The starting design was an antibody Fv that sat against a helix and neighbouring loops of a cytochrome b5 heme-binding domain-containing protein from Mucoromycotina. All structures and binding outcomes described here were computed, and none came from an experiment.

Target: MATQKPEDKTFTASELARYNGDPSLPIYVAIKGDVFDVSSKREVYGVIGKGYNVFTGKDSSKALGKSSLKEEDCVADYKDLTKKEMETLEQWYAFFSKRYNIVGKVIPDNSCNKNKLMGTHADRIPLAKLAVL

Starting design: VH: QVQLVQSGAEVKKPGASVKVSCKASGYTFTDDEMNWVRQAPGQGLEWMGWIKASTGATDYAQKVQGRVTMTADTSTSTAYMDLRSLRSDDTAVYYCARFNFQSPDYGDTVWGQGTTVTVSS VL: DIVMTQTPLSLSVTPGQPASISCKSSQSTGGVIQFYFLYWYLQKPGQPPQLLIYENSNRLSGVPDRFSGSGSGTDFTLKISRVEAEDVGIYYCMQEYPTKDTFGQGTKVEIK

The predicted pose of the binder on its target:
Amino acid sequence: MATQKPEDKTFTASELARYNGDPSLPIYVAIKGDVFDVSSKREVYGVIGKGYNVFTGKDSSKALGKSSLKEEDCVADYKDLTKKEMETLEQWYAFFSKRYNIVGKVIPDNSCNKNKLMGTHADRIPLAKLAVL
Amino acid sequence: QVQLVQSGAEVKKPGASVKVSCKASGYTFTDDEMNWVRQAPGQGLEWMGWIKASTGATDYAQKVQGRVTMTADTSTSTAYMDLRSLRSDDTAVYYCARFNFQSPDYGDTVWGQGTTVTVSS
Amino acid sequence: DIVMTQTPLSLSVTPGQPASISCKSSQSTGGVIQFYFLYWYLQKPGQPPQLLIYENSNRLSGVPDRFSGSGSGTDFTLKISRVEAEDVGIYYCMQEYPTKDTFGQGTKVEIK
Repeated sequence: MATQKPEDKTFTASELARYNGDPSLPIYVAIKGDVFDVSSKREVYGVIGKGYNVFTGKDSSKALGKSSLKEEDCVADYKDLTKKEMETLEQWYAFFSKRYNIVGKVIPDNSCNKNKLMGTHADRIPLAKLAVL
Repeated sequence: QVQLVQSGAEVKKPGASVKVSCKASGYTFTDDEMNWVRQAPGQGLEWMGWIKASTGATDYAQKVQGRVTMTADTSTSTAYMDLRSLRSDDTAVYYCARFNFQSPDYGDTVWGQGTTVTVSS
Repeated sequence: DIVMTQTPLSLSVTPGQPASISCKSSQSTGGVIQFYFLYWYLQKPGQPPQLLIYENSNRLSGVPDRFSGSGSGTDFTLKISRVEAEDVGIYYCMQEYPTKDTFGQGTKVEIK
């Protein structure tokens, strides 16, 4: 049970990236700029290199619209989606809003404090084989 | 133990409204959605919609869209289903149900006892 | 809204014999996996429905292992390997898609 409004918290892309499978942290997926807590399904989202882990720690809007598990599609910019792909993205957003709590919003990085954290280590987990169930 | 207790039977005339309550206990009411499902005499189950108590978000079956409003009172852990412009084919038993989709093993899935609503001239 | 179609609508079974119920969805989703979750409920006479199978094939705790669910895409099946007297009632499939739930029309199972 939350003690604060979830929408008051903000995340830069760098801050969000840590929430991608570390057992000591929650697991987050951002969609259309809203950060969803998917920790209740850690079996699906929290296993590094498997399942839907590729969506975690980032805004994966384009990938969800395209129904893609490719890491390069896990980006926030979805303006190139077709009409059908936009409908798919809206369905995923509605589904996540039903099942999961929104814990904050993604905001642009401050350029001054972007110190290579995102490009230097394992929080950029390689695309894993799809764990189908 | 997880329990859903519904308000009593209602008899209504066509054109009226009915508001059925569903009081939840034994779990955190704000964690998930409350679903409403009805069953006309001798007929199958018909999902009507859900409300998520924490946000007030809803979704409704197309057949009742525009006539139904689902609300929740978190201070009393009670969900409500308000169906307006009643017709004779709205005669049914109305259930509230916790489907518990957020649970990995679906433990504590529970249905209320049902509320009979009769719509007759 | 999607339509879930069950066959048969009624099934009369000799005790100890198998039963099989089919459920078909009218439309495949644009989503790959999470939107195809299918559920099976049993409604015994005079009772609210009770969940038997969640997420296509998983038995709820306490459900006997003679019940099994299977299927993918638009076609799903509930099997009862040996029907017993307490299995009498109406079986419903239900699918979540994406935020709406839809029940099949039901299959009445009774003992001959």

Binder residues carry the prefix H: (heavy chain) or L: (light chain), and unprefixed residues belong to the target. Numbering runs sequentially along each chain rather than by an antibody scheme.

Both chains converged on Lys98 and Arg99 at the end of the helix. The heavy chain lay against these side chains and hydrogen-bonded to the nearby backbone. The light chain supplied salt bridges and reached across to Tyr52, Trp92 and Phe95. This design was the first lead.

## Mutant 1: CDR-L3

L:Pro98Thr + L:Thr99Ile replaced a proline resting on Gln91 and a threonine touching Ala94 and Lys98. The pair lowered predicted affinity, and the current lead was kept.

L:Ile99 retained both partners, but L:Thr98 only grazed Gln91, and H:Gln102 lost its packing against Arg99. The looser fit may explain the decline, though neither mutation was tested alone.

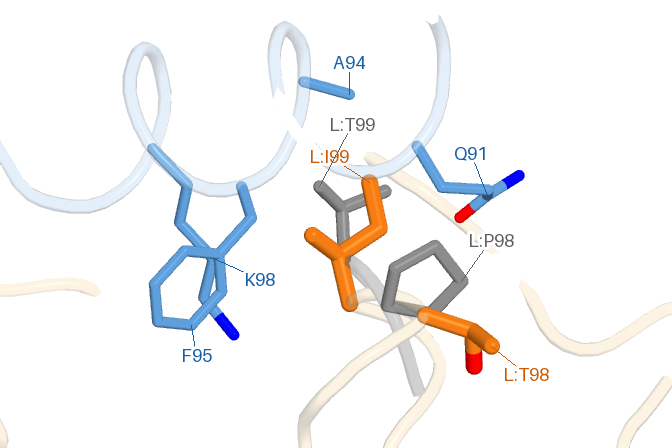
L:Pro98Thr + L:Thr99Ile near Gln91, Ala94 and Lys98, with old side chains gray, new ones orange and target residues blue. Dashes in these pictures mark polar contacts in a single prediction; a bond that most other predictions lack is treated as absent in the text.

## Mutant 2: CDR-L1 and L3

L:Phe35Tyr + L:Pro98Gln changed the ring lying on Trp92 and Phe95 and the proline beside Gln91. The mutant likely ranked below the current lead as a binder.

L:Gln98 reached Gln91 and Trp92, and CDR-H3 gained hydrogen bonds to Lys41, but L:Tyr35 made no lasting contact. Its hydroxyl may have been costly to bury against an aromatic surface.

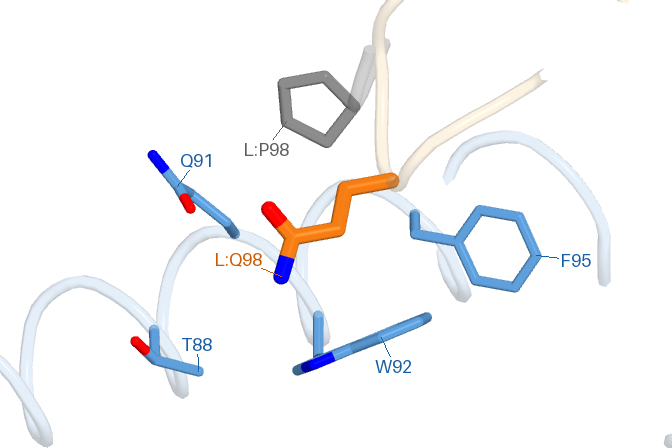
L:Pro98Gln beside Thr88, Gln91, Trp92 and Phe95.

## Mutant 3: CDR-H2 and H3

H:Trp50Glu + H:Lys52Gln + H:Phe101Gln replaced three residues surrounding Lys98. H:Lys52 had also hydrogen-bonded to the backbone of Ser97, Lys98 and Tyr100, while H:Phe101 had touched Arg99. The target was predicted to find this a far looser partner.

H:Gln101 hydrogen-bonded to Lys98, but the other two positions disengaged and the pose shifted. Lysine has a long hydrocarbon stem, which these polar replacements probably enclosed poorly.

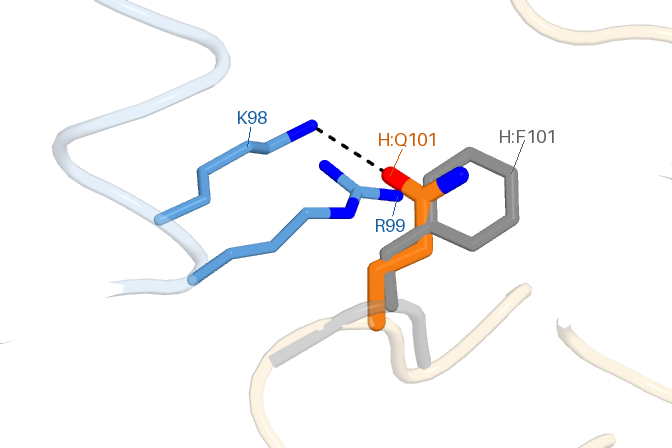
H:Phe101Gln near Lys98 and Arg99, with the old binder superposed on the new pose.

## Mutant 4: CDR-H1, L1 and L3

H:Glu33Leu + L:Ile33Met + L:Pro98Gly altered residues touching Lys98, Tyr52 and Gln91, respectively. Predicted affinity stayed about the same, and the mutations were not kept.

H:Leu33 still met Lys98, and L:Met33 extended to Trp92 and Phe96. L:Gly98 only brushed the helix, and H:Lys52 lost its bond to the Lys98 backbone. Gains and losses plausibly cancelled.

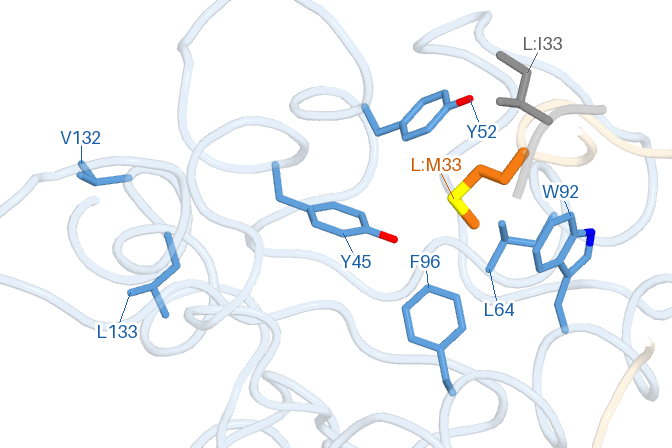
L:Ile33Met among Tyr52, Trp92 and Phe96.

## Mutant 5: CDR-H2 and L1

H:Trp50Glu + L:Phe35Ala removed one ring from Lys98 and another from Trp92 and Phe95. The resulting binder was predicted to rank below the current lead.

H:Glu50 formed a salt bridge with Lys98, but L:Ala35 found no steady partner, the pose moved, and hydrogen bonds to the target backbone broke. The charge pair apparently could not make up for the missing rings.

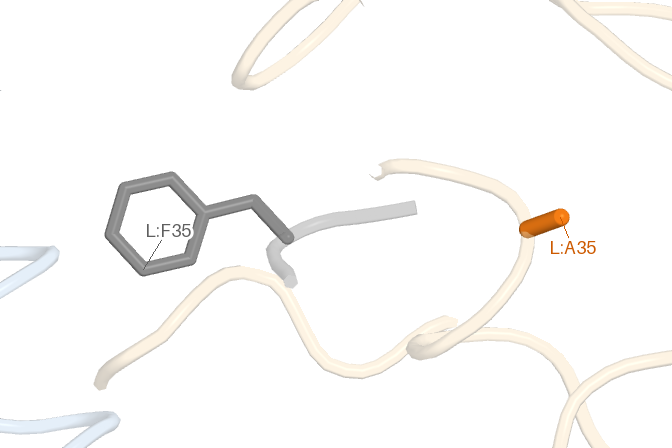
L:Phe35Ala, with the old binder superposed on the new pose and no target residue near enough to draw.

## Mutant 6: CDR-H2 and L1

H:Trp50Asp + H:Lys52Gln + L:Ile33Met changed two neighbours of Lys98 and the isoleucine on Tyr52. In the model, the target found this a much looser partner.

In a shifted pose, L:Met33 touched Tyr52, Phe55, Ser67 and Trp92, yet neither new heavy-chain residue held the target. As in mutant 3, losing both CDR-H2 contacts was the likely cause.

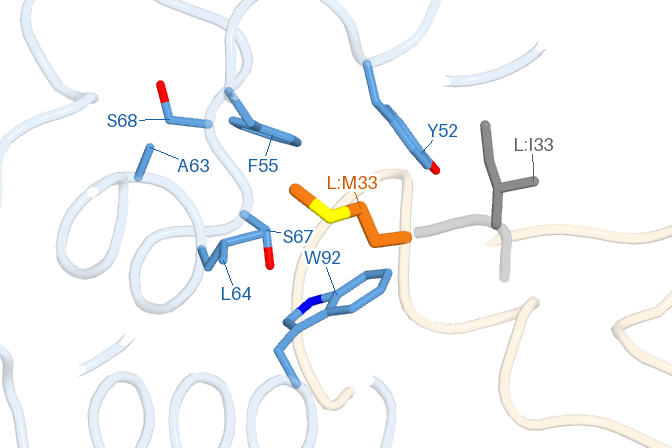
L:Ile33Met among Tyr52, Phe55, Ser67 and Trp92.

## Mutant 7: CDR-H3 and L1

H:Phe101Ala + L:Ile33Trp removed the ring on Lys98 and Arg99 and enlarged the residue on Tyr52. Computed affinity hardly changed, so the current lead stood.

The H:Ala101 backbone hydrogen-bonded to Lys41, and L:Trp33 settled on Leu69 instead of Tyr52. The heavy-chain ring thus seemed dispensable, at least in this combination.

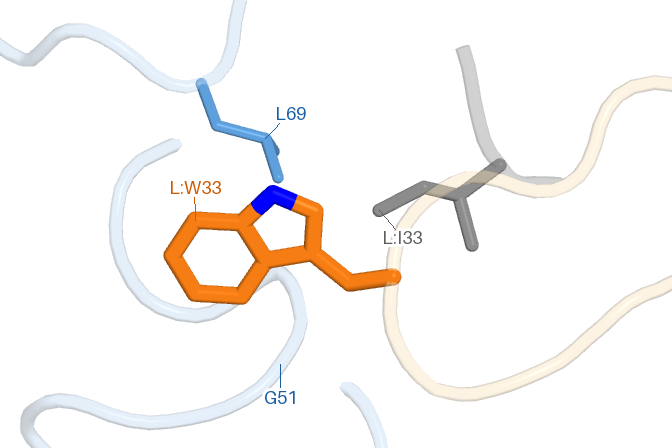
L:Ile33Trp near Gly51 and Leu69, with the old binder superposed on the new pose.

## Mutant 8: CDR-H1 and L1

H:Glu33Tyr + L:Phe35Tyr replaced a glutamate against Lys98 and the phenylalanine on Trp92 and Phe95. This binder likely ranked behind the current lead.

H:Tyr33 stayed on Lys98, but L:Tyr35 again disengaged. The pose shifted, and bonds to the backbone of Ser97, Lys98 and Arg99 were lost. The parallel with mutant 2 cast suspicion on L:Phe35Tyr without isolating it.

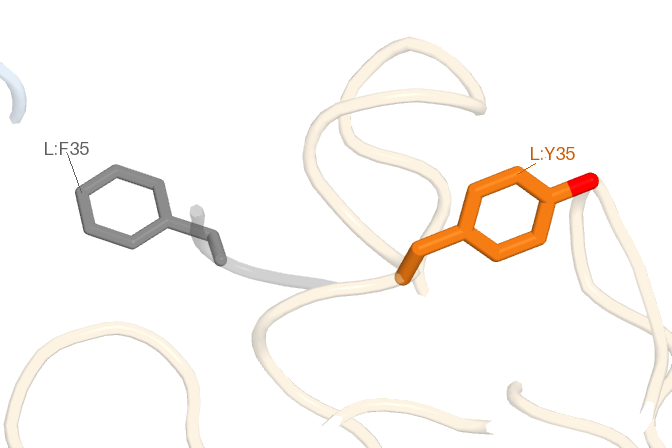
L:Phe35Tyr, with the old binder superposed on the new pose and no target residue within drawing range.

## Mutant 9: CDR-H3 and L3

H:Ser103Gly + L:Glu96Gly removed a serine grazing Lys41 and a glutamate salt-bridged to Lys98 and Arg99. The target was expected to find the binder an essentially unchanged partner, and the pair was dropped.

Backbone hydrogen bonds joined H:Gly103 to Lys41 and L:Gly96 to Arg99. L:Phe35 left Trp92 and Phe95, while L:Tyr97 met Gln91 and Trp92. The new contacts may have offset the lost ones.

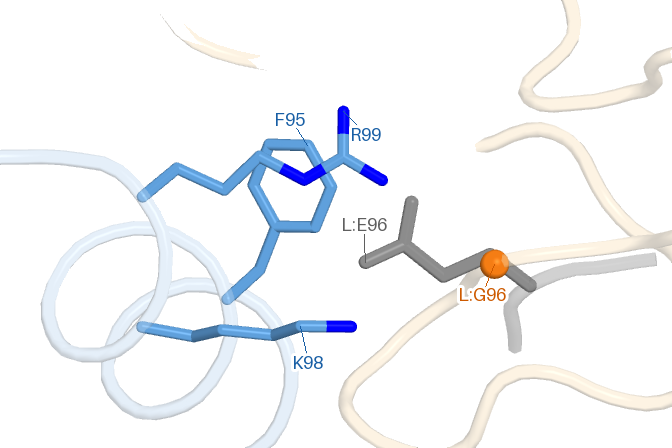
L:Glu96Gly beside Phe95, Lys98 and Arg99.

## Mutant 10: CDR-H3 and L1

H:Phe101Tyr + L:Val32Pro modified the ring on Lys98 and Arg99 and a valine that scarcely reached Ser67. The pair raised predicted affinity, and this mutant became the current lead.

H:Tyr101 kept the same partners, while L:Pro32 nestled against Tyr52, Ser67 and Leu69. As the pose shifted, H:Tyr106 hydrogen-bonded to Arg99, and L:Phe35 exchanged Trp92 and Phe95 for Val44. Proline may have stiffened CDR-L1 in a useful shape, although its contribution was not isolated.

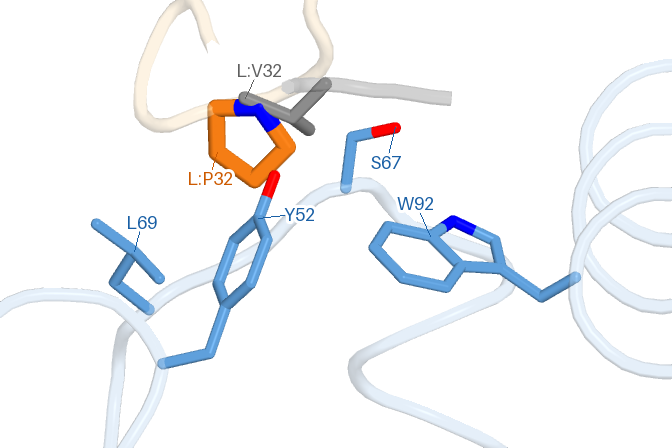
L:Val32Pro near Tyr52, Ser67 and Leu69, with the old binder superposed on the new pose.

## Mutant 11: CDR-H3, L2 and L3

H:Tyr101Arg + L:Glu55Asp + L:Pro98Ser changed the ring on Lys98 and Arg99, the salt-bridge partner of Lys41, and the proline on Gln91. The mutant likely ranked alongside the current lead and did not replace it.

H:Arg101 bonded to the Arg99 backbone, L:Asp55 kept the salt bridge, and L:Ser98 bonded to the Ala131 backbone. Repulsion probably offset any gain, since H:Arg101 lay near Lys98 and Arg99, and L:Asp55 near Glu43.

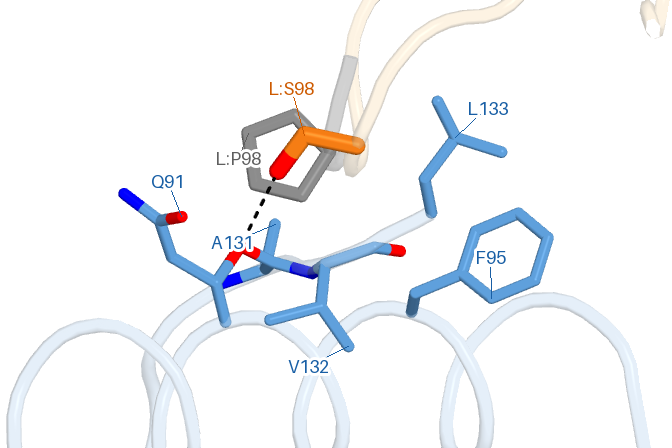
L:Pro98Ser beside Gln91, Phe95 and Ala131.

## Mutant 12: CDR-H3, L1 and L3

H:Tyr101Asp + L:Thr29Ser + L:Pro98Tyr replaced that same ring and proline, along with a threonine lacking stable target contact. The target was predicted to find this a tighter partner, and all three mutations were carried forward.

In a new pose, H:Asp101 lay against Arg99 and bonded to Lys41 through its own backbone. L:Tyr98 covered Gln91 and Trp92, while L:Ser29 remained unengaged. An acid plausibly suited the basic surroundings, and tyrosine offered a broader face than the glutamine that reached the same residues in mutant 2.

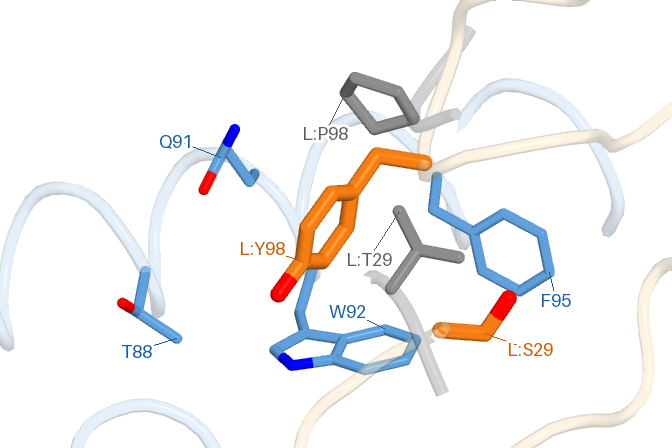
L:Pro98Tyr + L:Thr29Ser, shown with Thr88, Gln91, Trp92 and Phe95.

## Mutant 13: CDR-L3

L:Thr99Arg + L:Asp101Ile replaced a threonine on Ala94 and an aspartate that by now only skimmed Lys98. The pair sharply lowered predicted affinity and was discarded.

The complex could not be modelled reliably, so no contacts explained the result. Adding a positive charge and removing a negative one near Lys98 may have been unfavorable.

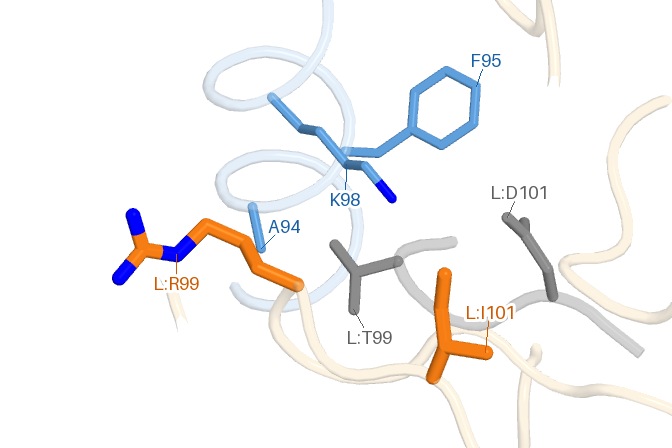
L:Thr99Arg + L:Asp101Ile, shown with Ala94, Phe95 and Lys98.

## Mutant 14: CDR-H3 and L1

H:Gln102Asn + L:Ile33Leu shortened a glutamine bonded to Ser40 and Arg99 and reshaped a side chain lying among Tyr52, Phe55, Ser67, Ser68, Leu69 and Trp92. The mutant likely ranked above the current lead as a binder and succeeded it.

H:Asn102 held Arg99, now bonded to Ser40 through its side chain, and also touched Tyr100. L:Leu33 retained most of the packing and added a backbone hydrogen bond to Tyr52, while the L:Tyr98 backbone bonded to Lys98. These conservative changes probably refined the existing fit.

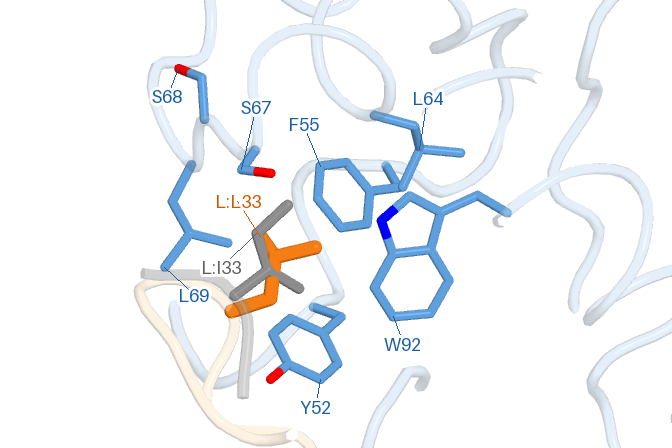
L:Ile33Leu among Tyr52, Phe55, Ser67, Leu69 and Trp92.

## The resulting design

Mutant 14 was the best overall and was predicted to bind far better than the start. It carried H:Phe101Asp + H:Gln102Asn + L:Thr29Ser + L:Val32Pro + L:Ile33Leu + L:Pro98Tyr, and its interface was modelled with confidence.

Final design: VH: QVQLVQSGAEVKKPGASVKVSCKASGYTFTDDEMNWVRQAPGQGLEWMGWIKASTGATDYAQKVQGRVTMTADTSTSTAYMDLRSLRSDDTAVYYCARFNDNSPDYGDTVWGQGTTVTVSS VL: DIVMTQTPLSLSVTPGQPASISCKSSQSSGGPLQFYFLYWYLQKPGQPPQLLIYENSNRLSGVPDRFSGSGSGTDFTLKISRVEAEDVGIYYCMQEYYTKDTFGQGTKVEIK

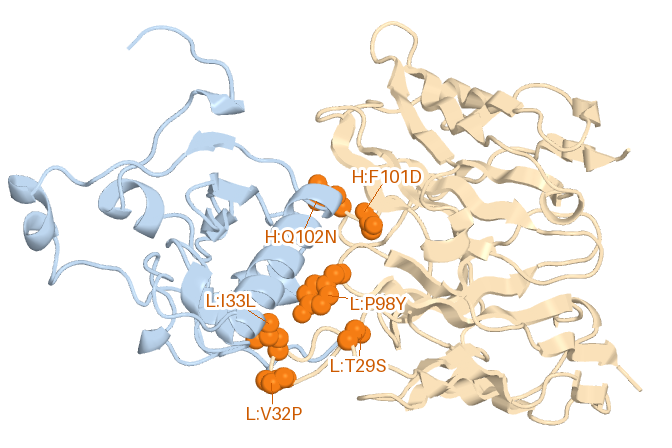
The whole final complex, with the target pale blue, the binder pale orange and side chains that differ from the start as orange spheres.

## What the target favored

The predictions favored enclosing Lys98 with the ring of H:Trp50 while H:Lys52 donated hydrogen bonds to the adjacent backbone. Acidic L:Glu55, L:Glu96 and H:Asp101 complemented the basic patch of Lys41, Lys98 and Arg99, although L:Glu96 was replaceable in one combination. A short amide at H:102 linked Ser40 and Arg99.

On the surface around Tyr52 and Trp92, the models preferred proline at L:32, an aliphatic side chain at L:33, phenylalanine at L:35 and tyrosine at L:98. Because mutations always came in groups, these individual preferences remained inferences.

The predictions disfavored combinations that put an acid at H:50, especially with glutamine at H:52, placed tyrosine or alanine at L:35, or paired arginine at L:99 with loss of the aspartate at L:101.